# Substitutions in a minibinder against LBUL_0921

The binder covers a surface of helices and loops on UPF0398 protein LBUL_0921 from Lactobacillus delbrueckii subsp. bulgaricus, where aromatic and aliphatic side chains lie among charged ones.

Target sequence: MQRIWISGYRGYELGTFGDKDPKITVIKYAIKQCLTNLLEEGQLDWVITGANLGVEQWSAEVALELRQDYNLRLAVMLPYLDFGSRWSENNQLKLQNLKNQADFWSATSKGPYQGGRQFREYQQFMFQHTDRALLVYDPEYPGKSKYDYEMIEKYLEKRDDYQLDLVDYYDLEQAARDYEGNQREW

Starting minibinder, 81 residues: SGNHEFMRAGSTPKERAAQDAVTELLELIDSPDGNLEAQKEVFRQIVRLARAIVEKDPTGKVKEYMADFVVDNAESLGLDQ

Modelled complex:
């Protein structure tokens, strides 16, 4: 049983404007390439991600796409029950749609938002219930996922079989070139 | 200085201005300026300034971008405490 924790930048951190921003296509392509390589090697059974707008939701969407062709399942974990309750109506619908399509969803805290401890408990849960992580994150451009990155780095010595992989900006630029090359083949 | 060329690919001048504003606002939010209440007050002022940036946005994309930023950072600060 191989479970991958995927996290990374929020959509605004990656400079994405609207759901049709072509950068989103490139980011999802990079995630899909990583997951497909693991699936082809028989090294992946579950994608486990949060539901933040950006990499987490885009990764969930990629998992749902791959589930059509591979024996892959999706879990969506929330840090607290009222997560996303202050979002716009459209963004709340996106969240509800992901919950409806996921193979599993739950919250690590069964109450409303109460403070930063809930996020730390969520992060520990995600690490403890996965075998590897993929972060769409570049340490040279710190963002919200720095806390995920730093927590994983701190605990790697406690999990000698846990692997952290990054998709940084160099990797995203390579993915953009690879994606463009594939579009030229018709 | 805090924005990579990947983020700017295909961005309009107005979208780039929004990216720059968010980057600056995030740096102010992260600055060690004292207690949590002072940080929350700085955040509220930053949100007010960010909203003024998007008031002339007929497509709504920059407004949506700024709204996502505001909501994400408001939640992590615990505005109802």
């Amino acid at each position: 049983m191989q479970r991958i924790w995927i996290s990374g930048y929020r959509g605004y951190e990656l400079g994405t404007f609207g759901d049709k921003d072509p950068k989103i296509t490139v980011i999802k392509y990079a995630i899909k390439q990583c997951l497909t390589n693991l699936l082809e090697e028989g090294q992946l059974d579950w994608v486990i991600t949060g539901a933040n707008l950006g990499v987490e939701q885009w990764s969930a969407e990629v998992a749902l796409e791959l589930r059509q062709d591979y024996n892959l399942r999706l879990a969506v974990m929330l840090p607290y029950l009222d997560f996303g309750s202050r979002w716009s109506e459209n963004n709340q619908l996106k969240l509800q749609n992901l919950k409806n399509q996921a193979d599993f969803w739950s919250a690590t805290s069964k109450g409303p938002y109460q403070g930063g401890r809930q996020f730390r408990e969520y992060q520990q849960f995600m690490f403890q219930h996965t075998d590897r992580a993929l972060l769409v994150y570049d340490p040279e451009y710190p963002g919200k996922s720095k806390y995920d990155y730093e927590m994983i780095e701190k605990y790697l010595e406690k999990r000698d079989d846990y692997q952290l992989d990054l998709v940084d900006y160099y990797d995203l630029e390579q993915a953009a070139r690879d994606y463009e090359g594939n579009q030229r083949e018709w | 200085s805090g924005n990579h060329e990947f983020m700017r690919a295909g961005s309009t001048p107005k979208e780039r201005a929004a990216q720059d504003a968010v980057t600056e606002l995030l740096e102010l939010i992260d600055s060690p300026d004292g207690n949590l209440e002072a940080q929350k007050e700085v955040f509220r002022q930053i949100v007010r300034l960010a909203r003024a940036i998007v008031e002339k946005d007929p497509t709504g994309k920059v407004k949506e971008y700024m709204a996502d930023f505001v909501v994400d950072n408001a939640e992590s600060l615990g505005l109802d405490q």

All structures here are computer models, and every effect on binding is predicted from them rather than measured. Each round is compared with the baseline, the best design so far. Target residues are labelled as such; all others are the binder's.

## Round 1: E15I/Y65L

E15 in helix 1 touches target F17. Y65 in helix 3 contacts target Y12, G15 and F17 and hydrogen-bonds to the target backbone. What if both become aliphatic?

Prediction: Predicted affinity is much lower, with no reliable bound arrangement to show which substitution is responsible.

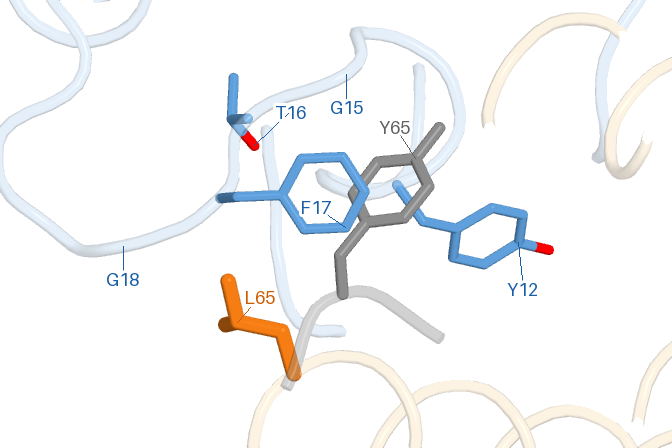
Y65L near target Y12, G15 and F17, with the old side chain gray, the new one orange and target residues blue. Dashes in these pictures mark polar contacts in a single prediction; a bond that most other predictions lack is treated as absent in the text.

## Round 2: H4M/M7Y

In the N-terminal loop, H4 rests against target Y141, Y169 and E173, and M7 against target L14 and Y169. How do methionine and tyrosine fare?

Prediction: The modelled interaction gets far weaker. The binder's placement is uncertain, so contacts offer no explanation.

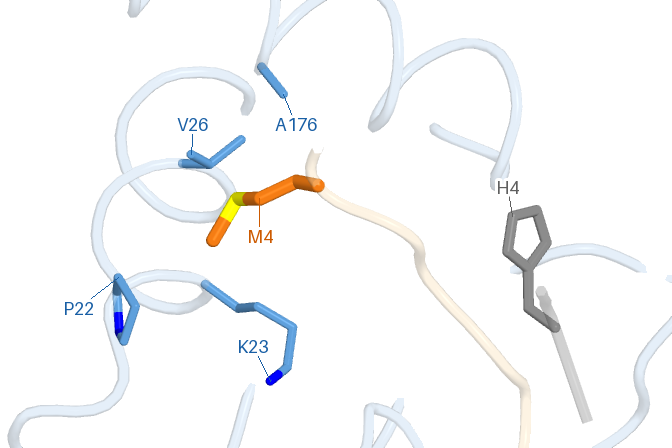
H4M near target K23, V26 and A176, with the old binder overlaid on the new pose.

## Round 3: D68N/F69V

In helix 3, D68 hydrogen-bonds to target N91 and F69 leans on target Y12. What follows from removing the charge and the ring?

Prediction: Predicted affinity is higher, and both substitutions enter the baseline. N68 and V69 keep the same partners. Valine may fit better beside target Y12, though the lost charge could also matter.

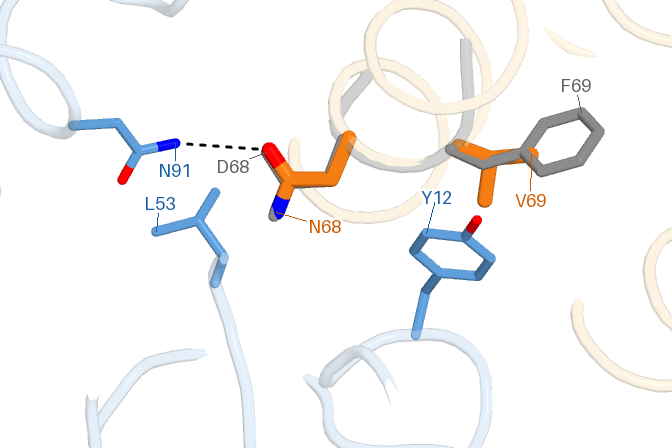
D68N/F69V with target Y12, L53 and N91.

## Round 4: Y65F/S76F

Y65 hydrogen-bonds to the backbone of target Y12, while S76, later in helix 3, grazes target K144. What does phenylalanine do at each?

Prediction: The predicted effect is neutral, and the baseline stays. F65 still meets target Y12 and F17, and F76 reaches target K144 and Y147. The tyrosine's hydrogen bond may be dispensable.

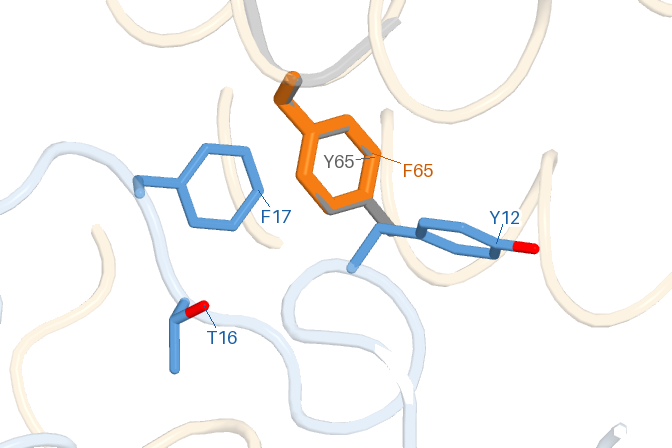
Y65F with target Y12, T16 and F17.

## Round 5: D30T/S76Q

D30 in helix 1 forms a salt bridge with target K144 but lies near the like-charged target E13. S76 skims the same lysine. How do threonine and glutamine compare?

Prediction: The modelled interaction gets weaker. Q76 hydrogen-bonds to target K144, while T30 hardly reaches the surface. The new bond may not repay the lost salt bridge.

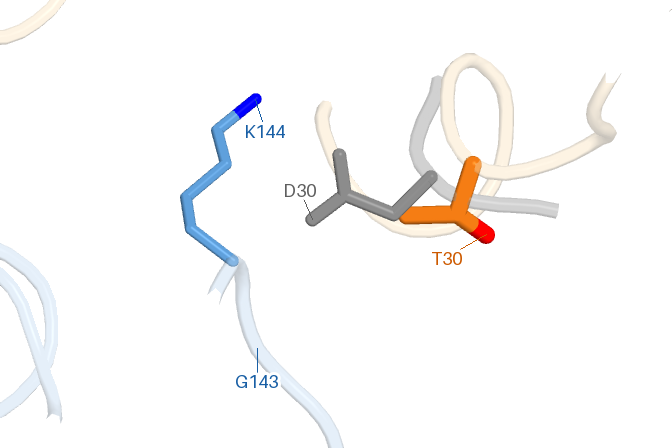
D30T with target G143 and K144.

## Round 6: H4K/F6W/D30L/V69T

H4 hydrogen-bonds to target E173, and nearby F6 nestles among target K23, V26, I27, Y169 and L172. D30 pairs with target K144, and V69 touches target Y12. What if all four change?

Prediction: The predicted effect is strongly negative, and no dependable complex emerges. Tryptophan might crowd the F6 site, but any of the four could contribute.

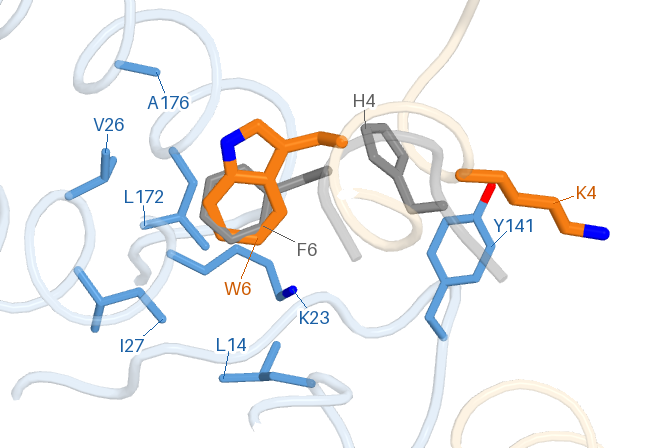
H4K/F6W with target K23, V26, I27, Y141 and L172.

## Round 7: E15Q/Y65F/S76F

E15 and Y65 both touch target F17, and S76 brushes target K144. What happens when glutamine at 15 joins the two phenylalanines?

Prediction: Predicted affinity is about the same, so nothing carries forward. Q15 and F65 stay against target F17, and F76 meets target K144 and Y147. Position 15 seems not to need a charge.

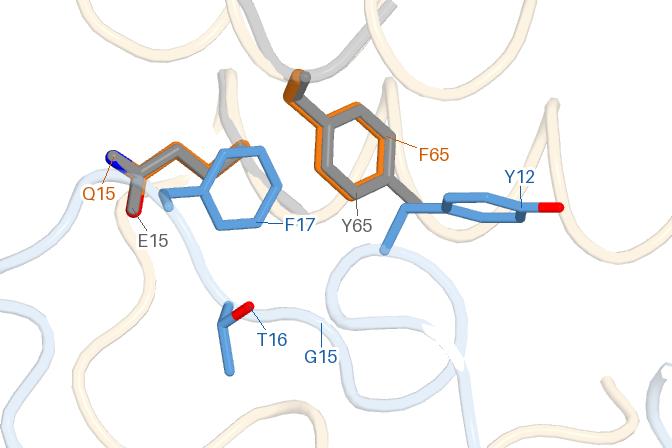
E15Q/Y65F with target Y12, G15 and F17.

## Round 8: M7A/Y65F

M7 lies against target L14 and Y169, and Y65 against target Y12 and F17. What does trimming both do?

Prediction: The modelled interaction is essentially unchanged, and the baseline stands. F65 keeps its ring contacts, while A7 retains target L14 but loses target Y169, suggesting that methionine's length adds little.

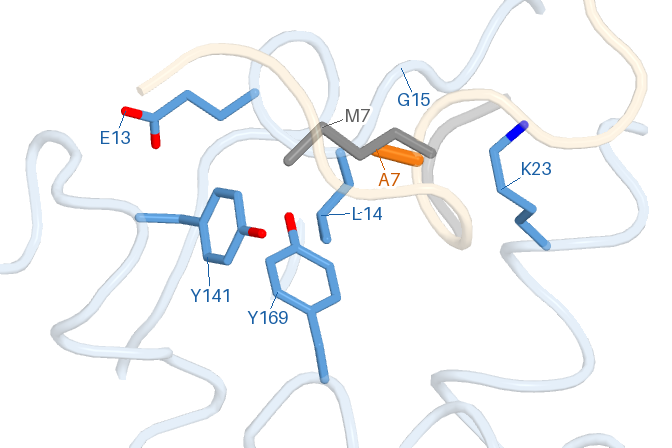
M7A with target L14, K23 and Y169.

## Round 9: M7A/Q19F/P32Y

M7 touches target L14 and Y169. In helix 1, Q19 only skims target L14, G15 and F17, and P32 has no lasting contact. How do an alanine and two aromatics fare?

Prediction: The predicted effect is positive, and all three join the baseline. F19 settles against target G15 and F17, A7 keeps target L14, and Y32 finds no steady partner. Surface burial by F19 is a plausible cause, though it is never tested alone.

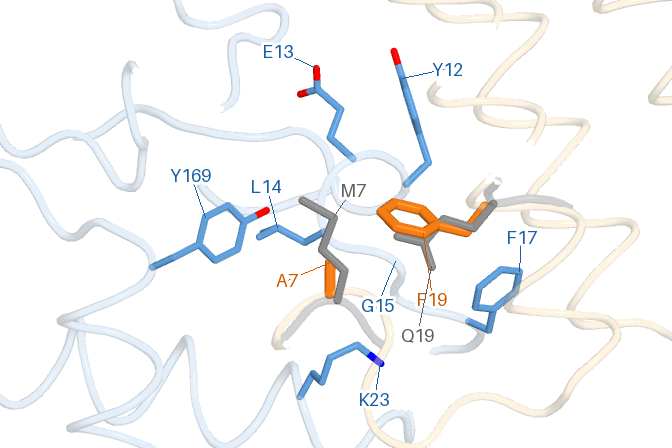
M7A/Q19F with target L14, G15, F17 and Y169.

## Round 10: S11L/E15Q/Y65F

Loop residue S11 lightly brushes target G15, F17 and K23, while E15 and Y65 rest on target F17. What comes of changing all three?

Prediction: Little changes in predicted affinity, and the baseline holds. L11, Q15 and F65 all contact target F17. H4 meanwhile slips from target Y141 and Y169 as N3 moves in, perhaps offsetting any gain.

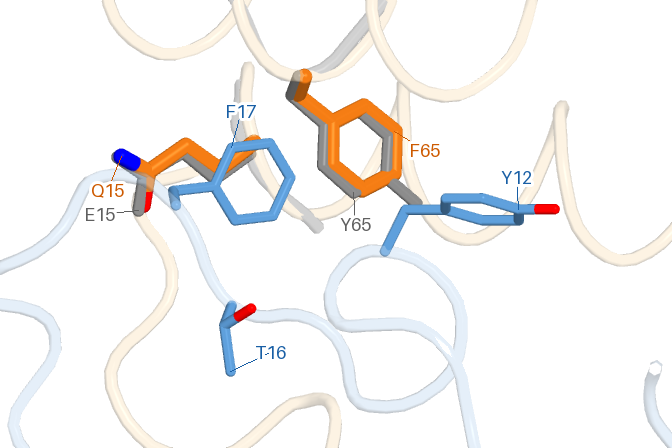
E15Q/Y65F with target Y12, T16 and F17.

## Round 11: N3F/H4W/A7W/D72V

N3 grazes target Y141, H4 contacts target Y141, Y169 and E173, and A7 touches target L14. D72 in helix 3 forms a salt bridge with target R10 and a hydrogen bond with target Y12. What do three aromatics and a valine do?

Prediction: Predicted affinity is lower. The loop rearranges, with W7 taking target K23, V26 and I27 from F6, and V72 loses both polar bonds. Either disruption could be the cause.

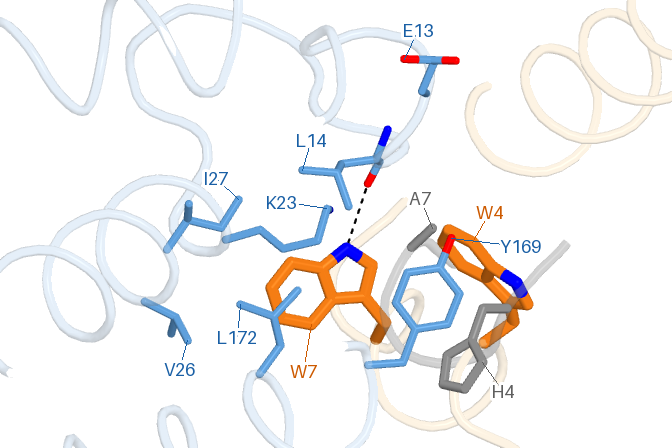
H4W/A7W near target L14, K23, I27 and Y169, with the old binder overlaid on the new pose.

## Round 12: F6Y/E15L/K61T/D72W

F6 occupies the site around target V26 and I27. E15 and helix 3's K61 touch target F17, and D72 bonds to target R10 and Y12. How does this combination compare?

Prediction: The modelled interaction gets much weaker. Y6 stays in place and hydrogen-bonds to the backbone of target K23, while L15 and T61 keep target F17. W72 spreads over target Y12, N52, L53, F83 and W87 but loses aspartate's polar bonds, for which bulk may be a poor replacement.

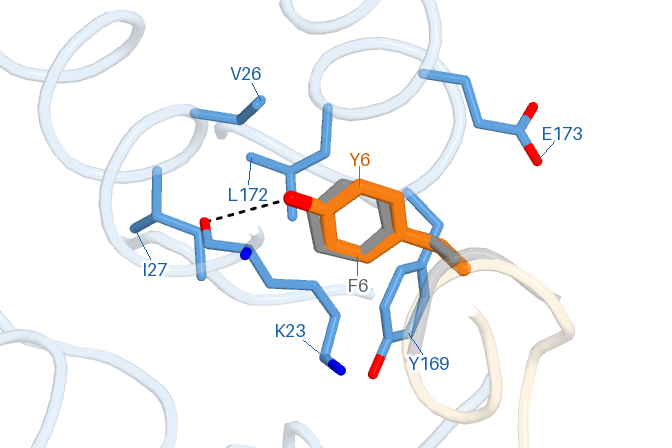
F6Y with target K23, V26, I27, Y169 and L172.

## Round 13: H4F/V71I

H4 hydrogen-bonds to target E173 beside target Y141 and Y169, and V71 in helix 3 touches target R86. What if both become more hydrophobic?

Prediction: The predicted effect is negligible, leaving the baseline in place. F4 adds target Y170 and I71 adds target W87. Lost hydrogen bonds to target E173 and N91 may balance these gains.

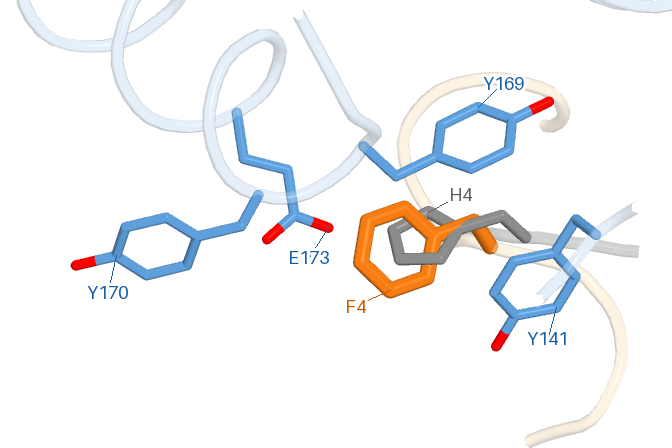
H4F with target Y141, Y169, Y170 and E173.

## Round 14: Y65L/N73I

Y65 sits against target Y12 and F17, and N73, on the same helix, hydrogen-bonds to target Y12 and K144. How do aliphatic replacements fare?

Prediction: The predicted effect is negative. L65 still touches both target aromatics, but I73 makes only glancing contact. Since F65 is tolerated without a hydroxyl, the likelier costs are the missing ring or N73's bonds.

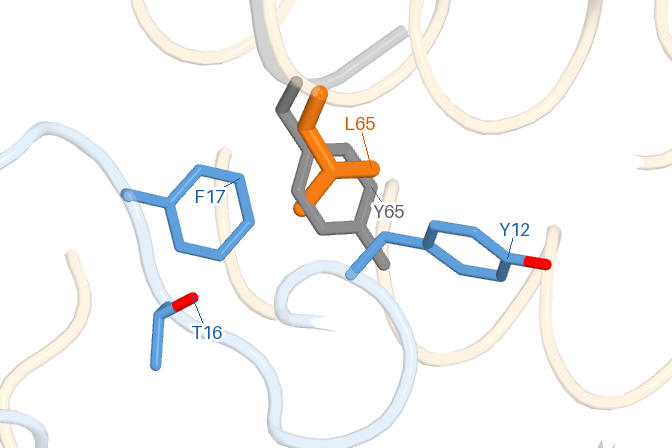
Y65L with target Y12, T16 and F17.

## Round 15: H4F/A7M/Y32P/V69F

H4 bonds to target E173, A7 touches target L14, V69 touches target Y12, and Y32 has no steady partner. What if H4F accompanies a return to the starting residues at the other three?

Prediction: Predicted affinity is far lower, and the binder has no trustworthy placement. H4F is tolerated in round 13, which points toward the reversions without singling one out.

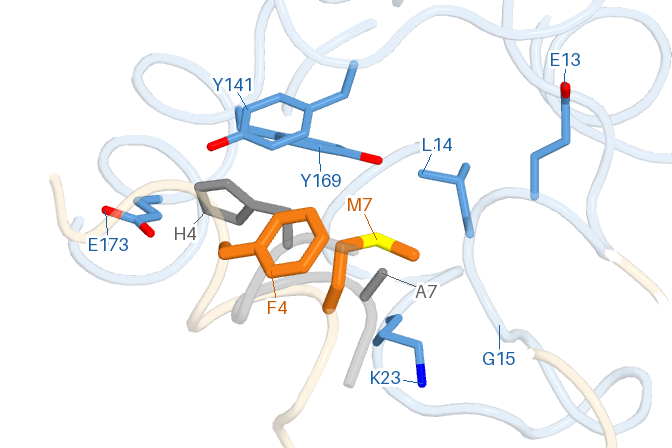
H4F/A7M with target L14, Y141, Y169 and E173.

## Round 16: S11L/Y65F/V71I/S76F

S11 skims target F17, Y65 bonds to the backbone of target Y12, V71 touches target R86, and S76 grazes target K144. What do four more hydrophobic residues do together?

Prediction: The modelled interaction gets slightly stronger, and all four are kept. L11 meets target F17, F65 keeps its ring contacts, I71 adds target W87, and F76 lies along target K144 and Y147. Each has appeared in a neutral round, so small contributions may be adding up.

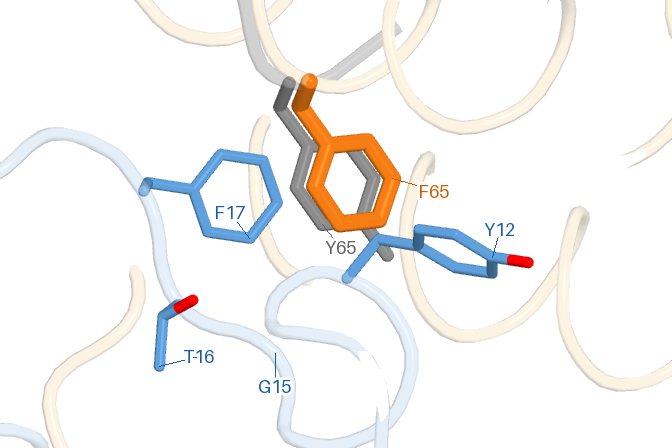
Y65F with target Y12, G15 and F17.

## What does this target want from a binder?

The best design is that of round 16, which carries M7A/S11L/Q19F/P32Y/Y65F/D68N/F69V/V71I/S76F. Its predicted affinity is far higher than the starting design's, and its interface is modelled with confidence.

Final sequence: SGNHEFARAGLTPKERAAFDAVTELLELIDSYDGNLEAQKEVFRQIVRLARAIVEKDPTGKVKEFMANVVIDNAEFLGLDQ

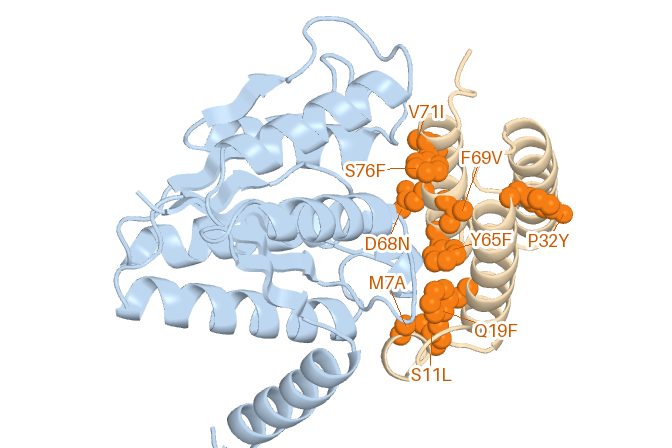
The final complex, with the target pale blue, the binder pale orange and side chains that differ from the start as orange spheres.

The predictions favor hydrophobic cover over the target stretch from Y12 to F17, with aromatic rings at binder positions 19 and 65 and a compact valine at 69. They favor keeping F6 in the largely nonpolar site around target V26, I27 and L172, while alanine suffices at 7. L11, I71 and F76 extend the cover, for a slight predicted gain in combination with F65.

The favored designs also keep polar partners: D72 for target R10 and Y12, N73 for target Y12 and K144, and D30 for target K144 or K146. The predictions disfavor variants that replace these residues, put leucine at 65, enlarge F6 or place a large aromatic at 7. Every round combines substitutions, so these preferences for single positions remain inferences.